The target is a bacterial DUF5679 domain-containing protein.

Target sequence: MAVESLPNFTPMARRHWTSIPAGVRQKLLSNVWCGECRAEVTITEFRGRVDQGDLLLEGKCSECGAEVARVIEAG

Starting minibinder: GLPYPISIARLAEPNPGRNIVIEAASEAELRRALDLNRRLRRESGLSSEERVARLQREFADDPDIRVHLQ

Computed backbone of the complex, before any changes:
Amino acid sequence: MAVESLPNFTPMARRHWTSIPAGVRQKLLSNVWCGECRAEVTITEFRGRVDQGDLLLEGKCSECGAEVARVIEAG
Amino acid sequence: GLPYPISIARLAEPNPGRNIVIEAASEAELRRALDLNRRLRRESGLSSEERVARLQREFADDPDIRVHLQ
Repeated sequence: MAVESLPNFTPMARRHWTSIPAGVRQKLLSNVWCGECRAEVTITEFRGRVDQGDLLLEGKCSECGAEVARVIEAG
Repeated sequence: GLPYPISIARLAEPNPGRNIVIEAASEAELRRALDLNRRLRRESGLSSEERVARLQREFADDPDIRVHLQ
């Protein structure tokens, strides 16, 4: 399997992210809540780290550029 | 600090398209809600709807935090 370059991910976050099937990853990127838009948006320009055992993605709203974030819980 | 609002999805749930959303006025409030959500996650049988209801009850009197299900 080809490994994506994830320069803004910590090593542990990269491992967690790449373990998720690609179709699921796409859904997780496209249903993030933006408080400015009051809607689900796509997260862009995101970075990844582990926060208290969960994968945290931090980036920008695709529609307005406001900061948005997503926690992905493994268990 | 953590960016907020924060959307939470759990890979183990049958319906991963339903997100718990936590909106907080401060990182301290966000951390409190995330900590409670993590504790509730350890209880078996709770649906996303049940966890949201528990979070909403805990923070019902706190104007600086809102929890909802998408």

All structures and binding changes described here are computational predictions, not experimental observations.

## Variant 1: Two strands and a helix

S7H+N19Y+N37K made the modelled interaction much weaker than the starting design's. S7, in the binder's first strand, had paired its backbone with target A69 and V71 and contacted V32 and W33, whereas histidine made no lasting contact. Y19 in the second strand reached target N31 but lost a hydrogen bond to R70, and K37 in the first helix formed a salt bridge with target E73. Disrupted strand pairing was a plausible cost.

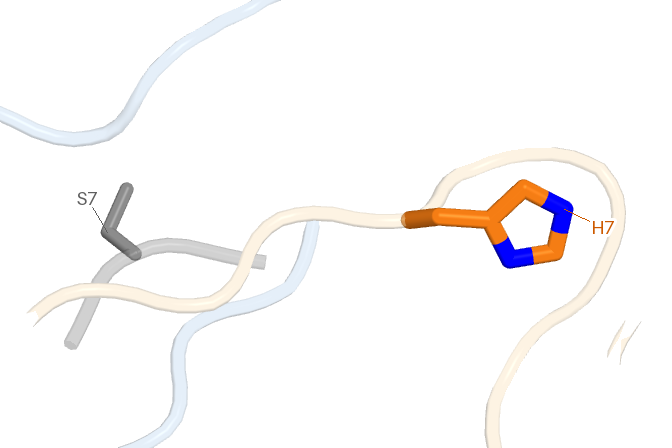
S7H, with the old binder overlaid on the new pose, the old side chain gray and the new one orange; target residues, blue in close-ups, are too distant to appear. The close-ups each come from a single predicted structure, whose polar contacts are dashed; the text goes by what most predictions agree on, which may be fewer bonds.

## Variant 2: Proline in the first strand

Predicted binding was reduced by I8L+A9P+R51I. Binder A9 had formed backbone hydrogen bonds with target V71 and E73. Proline, which has no backbone NH to donate, lost these and rested against target L28, R70 and I72. L8 kept its contact with target V71 but not E73, and I51 in the second helix gave up a salt bridge to that same glutamate.

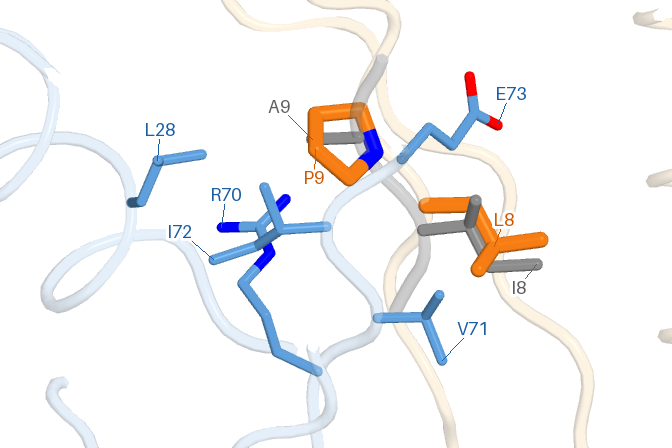
A9P and I8L beside target L28, R70, V71, I72 and E73.

## Variant 3: Charges in the loops

With L2E+L11K, predicted affinity was lower. Binder L2 had only grazed the target, but L11, just after the first strand, lay against target I20 and I72. Lysine gained a hydrogen bond to target S19 and lost I72, suggesting that this nonpolar patch suits leucine better.

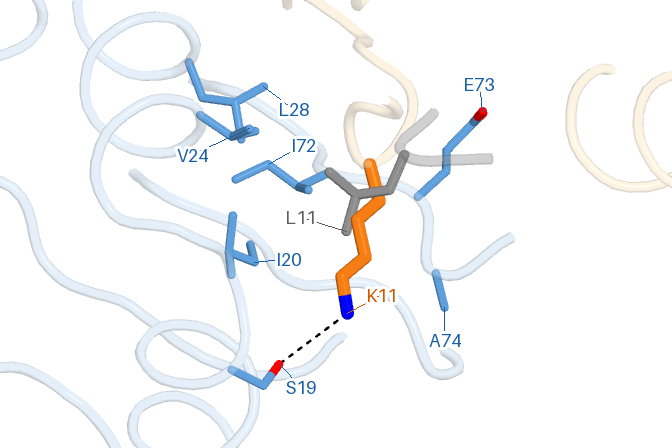
L11K among target S19, I20, I72 and E73.

## Variant 4: Alanine and lysine

I8A+R41K greatly reduced predicted binding. The smaller A8 still touched target V71 but no longer E73, while K41 in the first helix kept a salt bridge to target E73 and lost the one to D54. The binder also shifted, breaking the backbone hydrogen bond between its L11 and target E73.

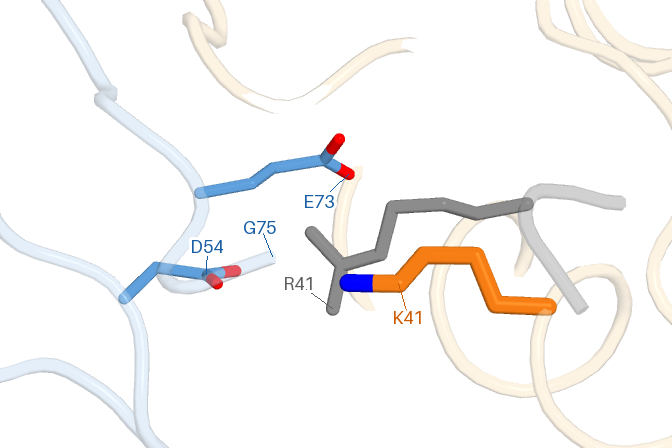
R41K near target D54, E73 and G75.

## Variant 5: Tyrosine and alanine

The modelled interaction got much weaker with S7Y+R38A. Tyrosine touched more of the target than serine had, and hydrogen-bonded to its E40, but lost backbone pairing with A69. In the first helix, binder R38 had formed salt bridges with target D51 and D54 and a hydrogen bond with Q52. Alanine could supply none of these, so either mutation may have been costly.

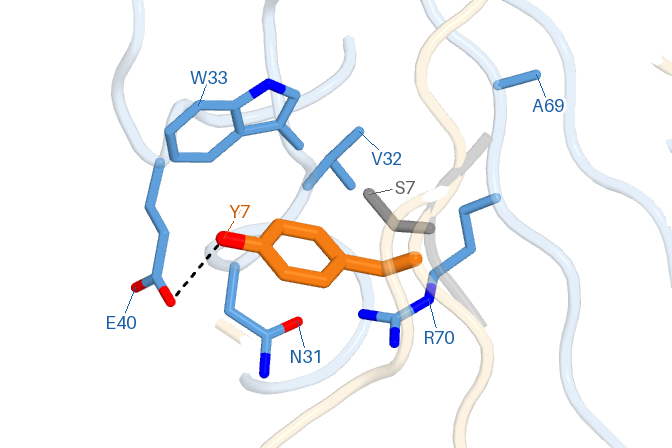
S7Y with target N31, V32, W33, E40, A69 and R70.

## Variant 6: Three aromatic rings

Predicted affinity was far lower for S7F+N19Y+N37Y. Bulky rings replaced small polar residues that had hydrogen-bonded to target W33, N31, R70 and E73. The binder could not be placed reliably, leaving its new contacts unknown.

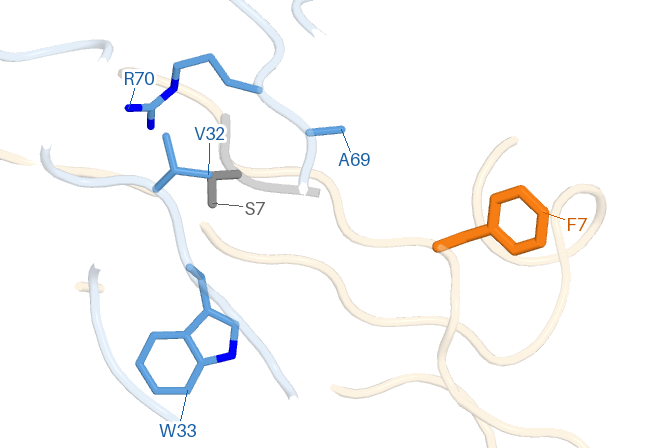
S7F, with the variant overlaid on the earlier pose, near target V32, W33, A69 and R70.

## Variant 7: The first strand and first helix

P5A+N37I+R41K improved predicted binding, replacing the starting design as the best design so far. Binder position 5 stayed at the fringe of the interface, I37 lost the hydrogen bond to target E73, and K41 lay against target E73 and G75 without arginine's salt bridges. These contacts do not explain the gain. R41K had also appeared in variant 4, a reminder that a combined result cannot judge a single mutation.

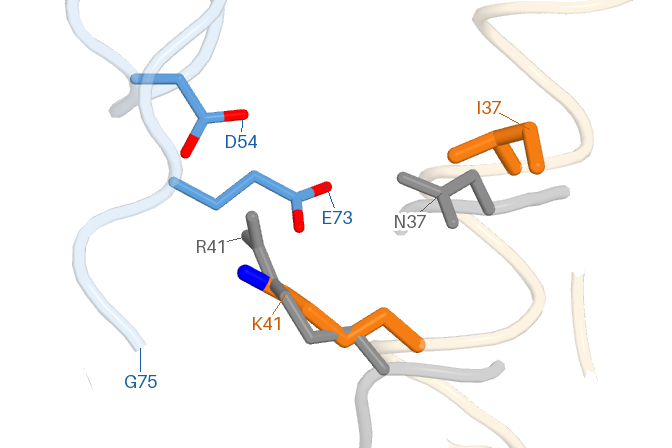
R41K and N37I beside target D54, E73 and G75.

## Variant 8: Aspartate and leucine

S7D+I8L left predicted binding essentially unchanged, and the pair was not kept. D7 preserved the backbone pairing and added a salt bridge to target R70, while L8 touched target V71 and E73 as isoleucine had. Elsewhere, binder E23 traded target W33 for a salt bridge with target R38, and binder N19 lost its hydrogen bond to target N31. Gains and losses may have cancelled.

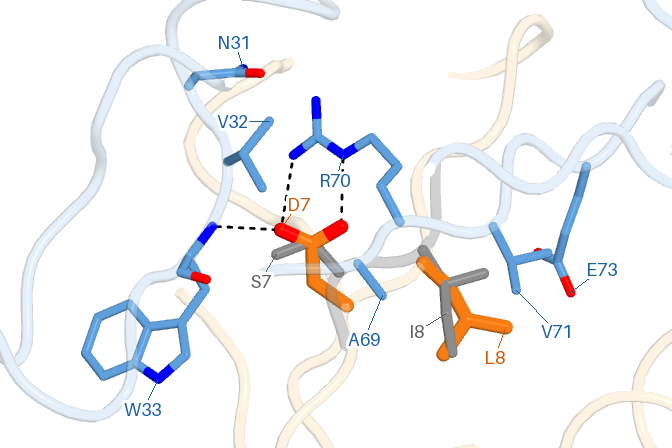
S7D and I8L with target W33, A69, R70, V71 and E73.

## Variant 9: A loop, a strand and a helix

L2P+I6V+I37Y weakened the modelled interaction. Binder position 2 had little contact to lose. V6 kept target A69 and V71 and added R70, while Y37 hydrogen-bonded to target E73. These local gains do not account for the result, though hydrogen bonds from binder R10 to target G75 and from binder Q70 to target E40 disappeared.

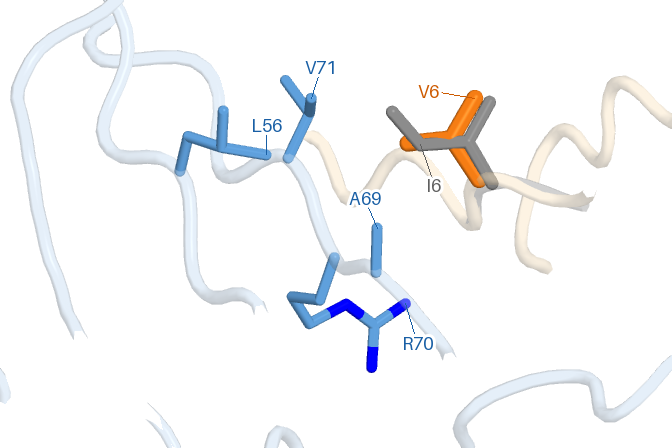
I6V near target L56, A69, R70 and V71.

## Variant 10: Three polar positions

Predicted binding was sharply reduced by E23P+R38K+Q70F. Binder E23 in the second strand had hydrogen-bonded to target W33, and Q70 in the third to target N31 and E40, while R38 had bridged target D51 and D54. No trustworthy arrangement of the complex emerged. Proline may have disturbed its strand, and lysine may have been a poor substitute for arginine's broad charged group.

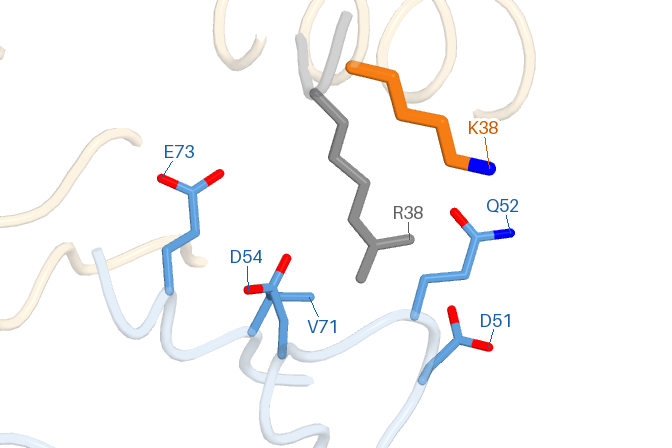
Binder R38K beside target D51, Q52 and D54.

## Variant 11: Three smaller side chains

I6V+R10N+V52A gave higher predicted affinity and was carried forward. N10, at the end of the first strand, kept arginine's contacts with target E73 and G75 and added a hydrogen bond to E73. Nearby, binder L11 reached target A74, and binder K41 hydrogen-bonded to the backbone of target G75. V6 again added target R70, while position 52 in the second helix stayed off the interface. R10N is a plausible contributor, but it was not tested alone.

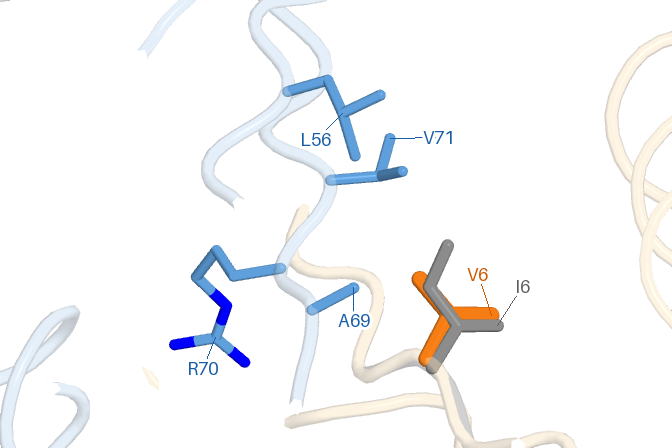
I6V against target L56, A69, R70 and V71.

## Variant 12: Serine and two glycines

The modelled interaction got weaker with L11S+A12G+R31G. S11 kept its backbone bond to target E73 but lost I72 and A74, consistent with a preference for a larger nonpolar side chain here. Neighbouring G12 no longer touched target G75, and removing R31 from the binder's first helix erased a salt bridge to target D51.

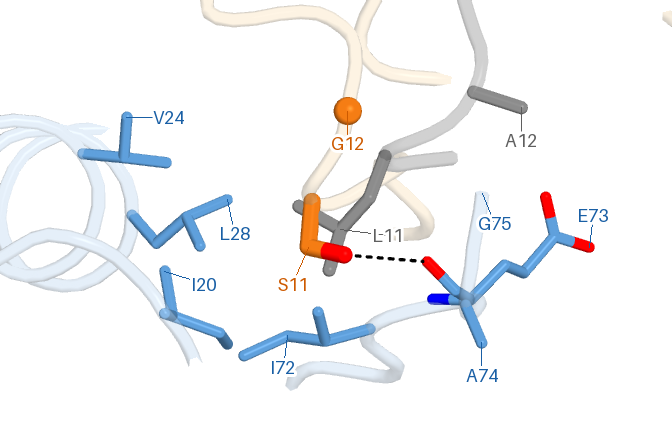
L11S and A12G near target I20, I72, E73, A74 and G75.

## Variant 13: Glutamate and valine

With S7E+I8V, the modelled interaction got stronger, making this the best design so far. E7 retained the strand pairing and formed a salt bridge with target R70, despite lying near the like-charged E40. V8 still touched target V71 and E73. Binder loop residue N15 gained hydrogen bonds to target K27 and N31, while binder N19 lost its own to N31 and R70. Aspartate had made the same salt bridge in variant 8 without a net gain, so glutamate's reach, the valine or the new loop contacts may have mattered.

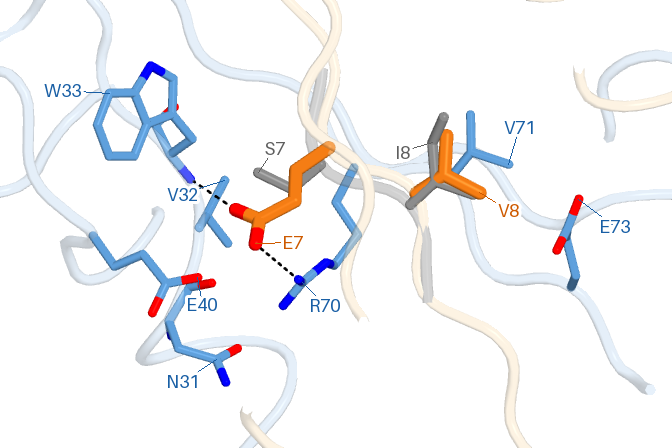
S7E and I8V with target W33, E40, R70, V71 and E73.

## Variant 14: Histidine and two glycines

N15H+E23G+K41G lowered predicted affinity considerably. All three binder positions lost their target partners: K27 and N31 for N15, R38 for E23, and E73 and G75 for K41. Glycine's flexibility may also have loosened the second strand and first helix.

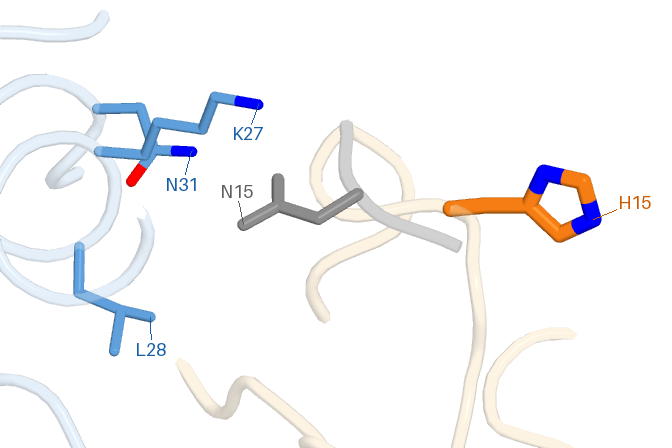
N15H beside target K27, L28 and N31.

## Variant 15: Three nonpolar replacements

Predicted binding was greatly reduced with V21L+E23A+R38L. L21 in the second strand still lay against target W33, but A23 lost the salt bridge to target R38. Binder L38 touched target E73 instead of pairing with D51 and D54. Binder R42 picked up a salt bridge to D54, apparently too little to compensate, and binder E7 lost its backbone bond to target A69.

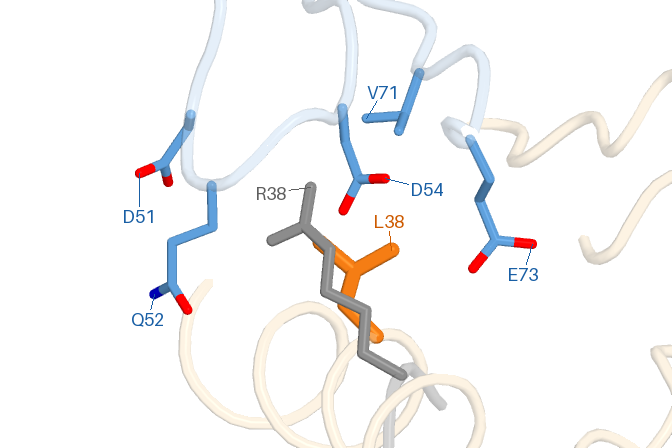
Binder R38L near target D51, Q52, D54 and E73.

## Variant 16: Tryptophan and tyrosine

E7W+N19Y made the modelled interaction far weaker. W7 rested on target V32, W33 and R70 but lost the salt bridge to R70 and the backbone bond to A69. Binder N15 also let go of target K27. Position 19 was marginal before and after, which makes the bulky tryptophan the likelier cause.

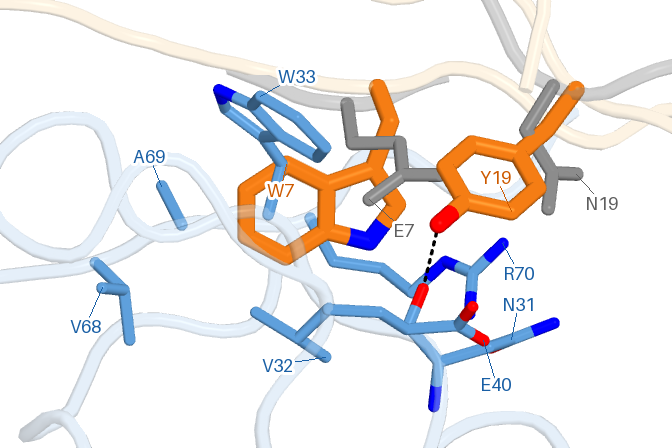
E7W and N19Y with target N31, V32, W33, A69 and R70.

## Variant 17: Starting residues in the first strand

Predicted affinity was lower with E7S+V8I+N10R, which restored three original residues. Backbone pairing survived and I8 matched valine's contacts, but S7 lacked the salt bridge to target R70 and R10 lacked the hydrogen bond to target E73. Binder N19 regained its hydrogen bonds as N15 lost its own. This supported E7, V8 and N10 as a group.

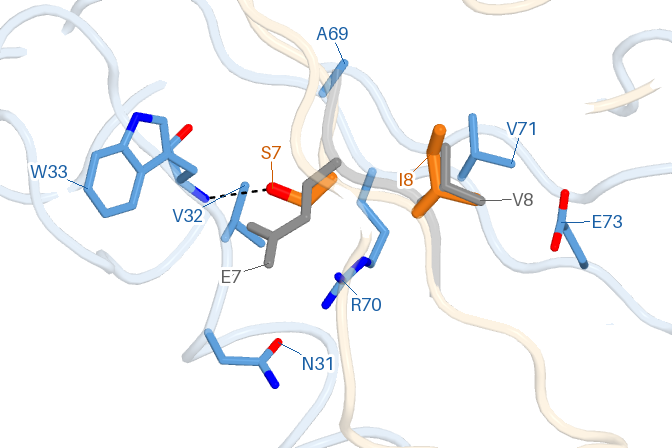
E7S and V8I beside target W33, A69, R70, V71 and E73.

## What this target wants from a binder

The best design overall was variant 13, carrying P5A+I6V+S7E+I8V+R10N+N37I+R41K+V52A. Its predicted affinity was far higher than the starting design's, and its interface was modelled with confidence.

Final sequence: GLPYAVEVANLAEPNPGRNIVIEAASEAELRRALDLIRRLKRESGLSSEERAARLQREFADDPDIRVHLQ

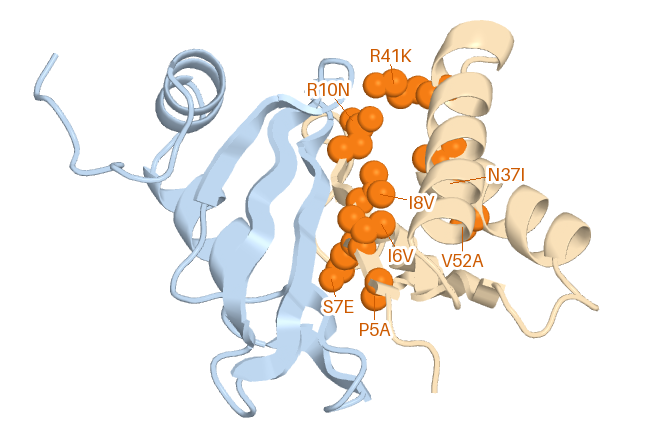
The final complex, with the target pale blue, the binder pale orange and side chains that differ from the start as orange spheres.

The predictions favor a binder whose positions 7, 9 and 11 pair their backbones with target A69, V71 and E73. Along this stretch, they favor branched nonpolar residues at 6 and 8 against target V71, glutamate at 7 facing target R70, alanine at 9, asparagine at 10 beside target E73, and leucine at 11 on target I20 and I72.

Around that strand, they favor complementary charges: binder R31 and R38 at the target's acidic D51 and D54 patch, binder R51 at target E73, and binder E23 at target R38. The best design also placed polar N15 by target K27 and N31, laid K41 along target E73 and G75, and covered target W33 with V21, H68 and Q70.

The predictions argue against aromatic rings at binder position 7, proline within the strands at 9 or 23, polar replacements for L11, and giving up binder E23 or R38. N19Y also fared poorly, though always alongside a ring at 7. Because every variant combined mutations, these preferences remain inferences from the overall pattern.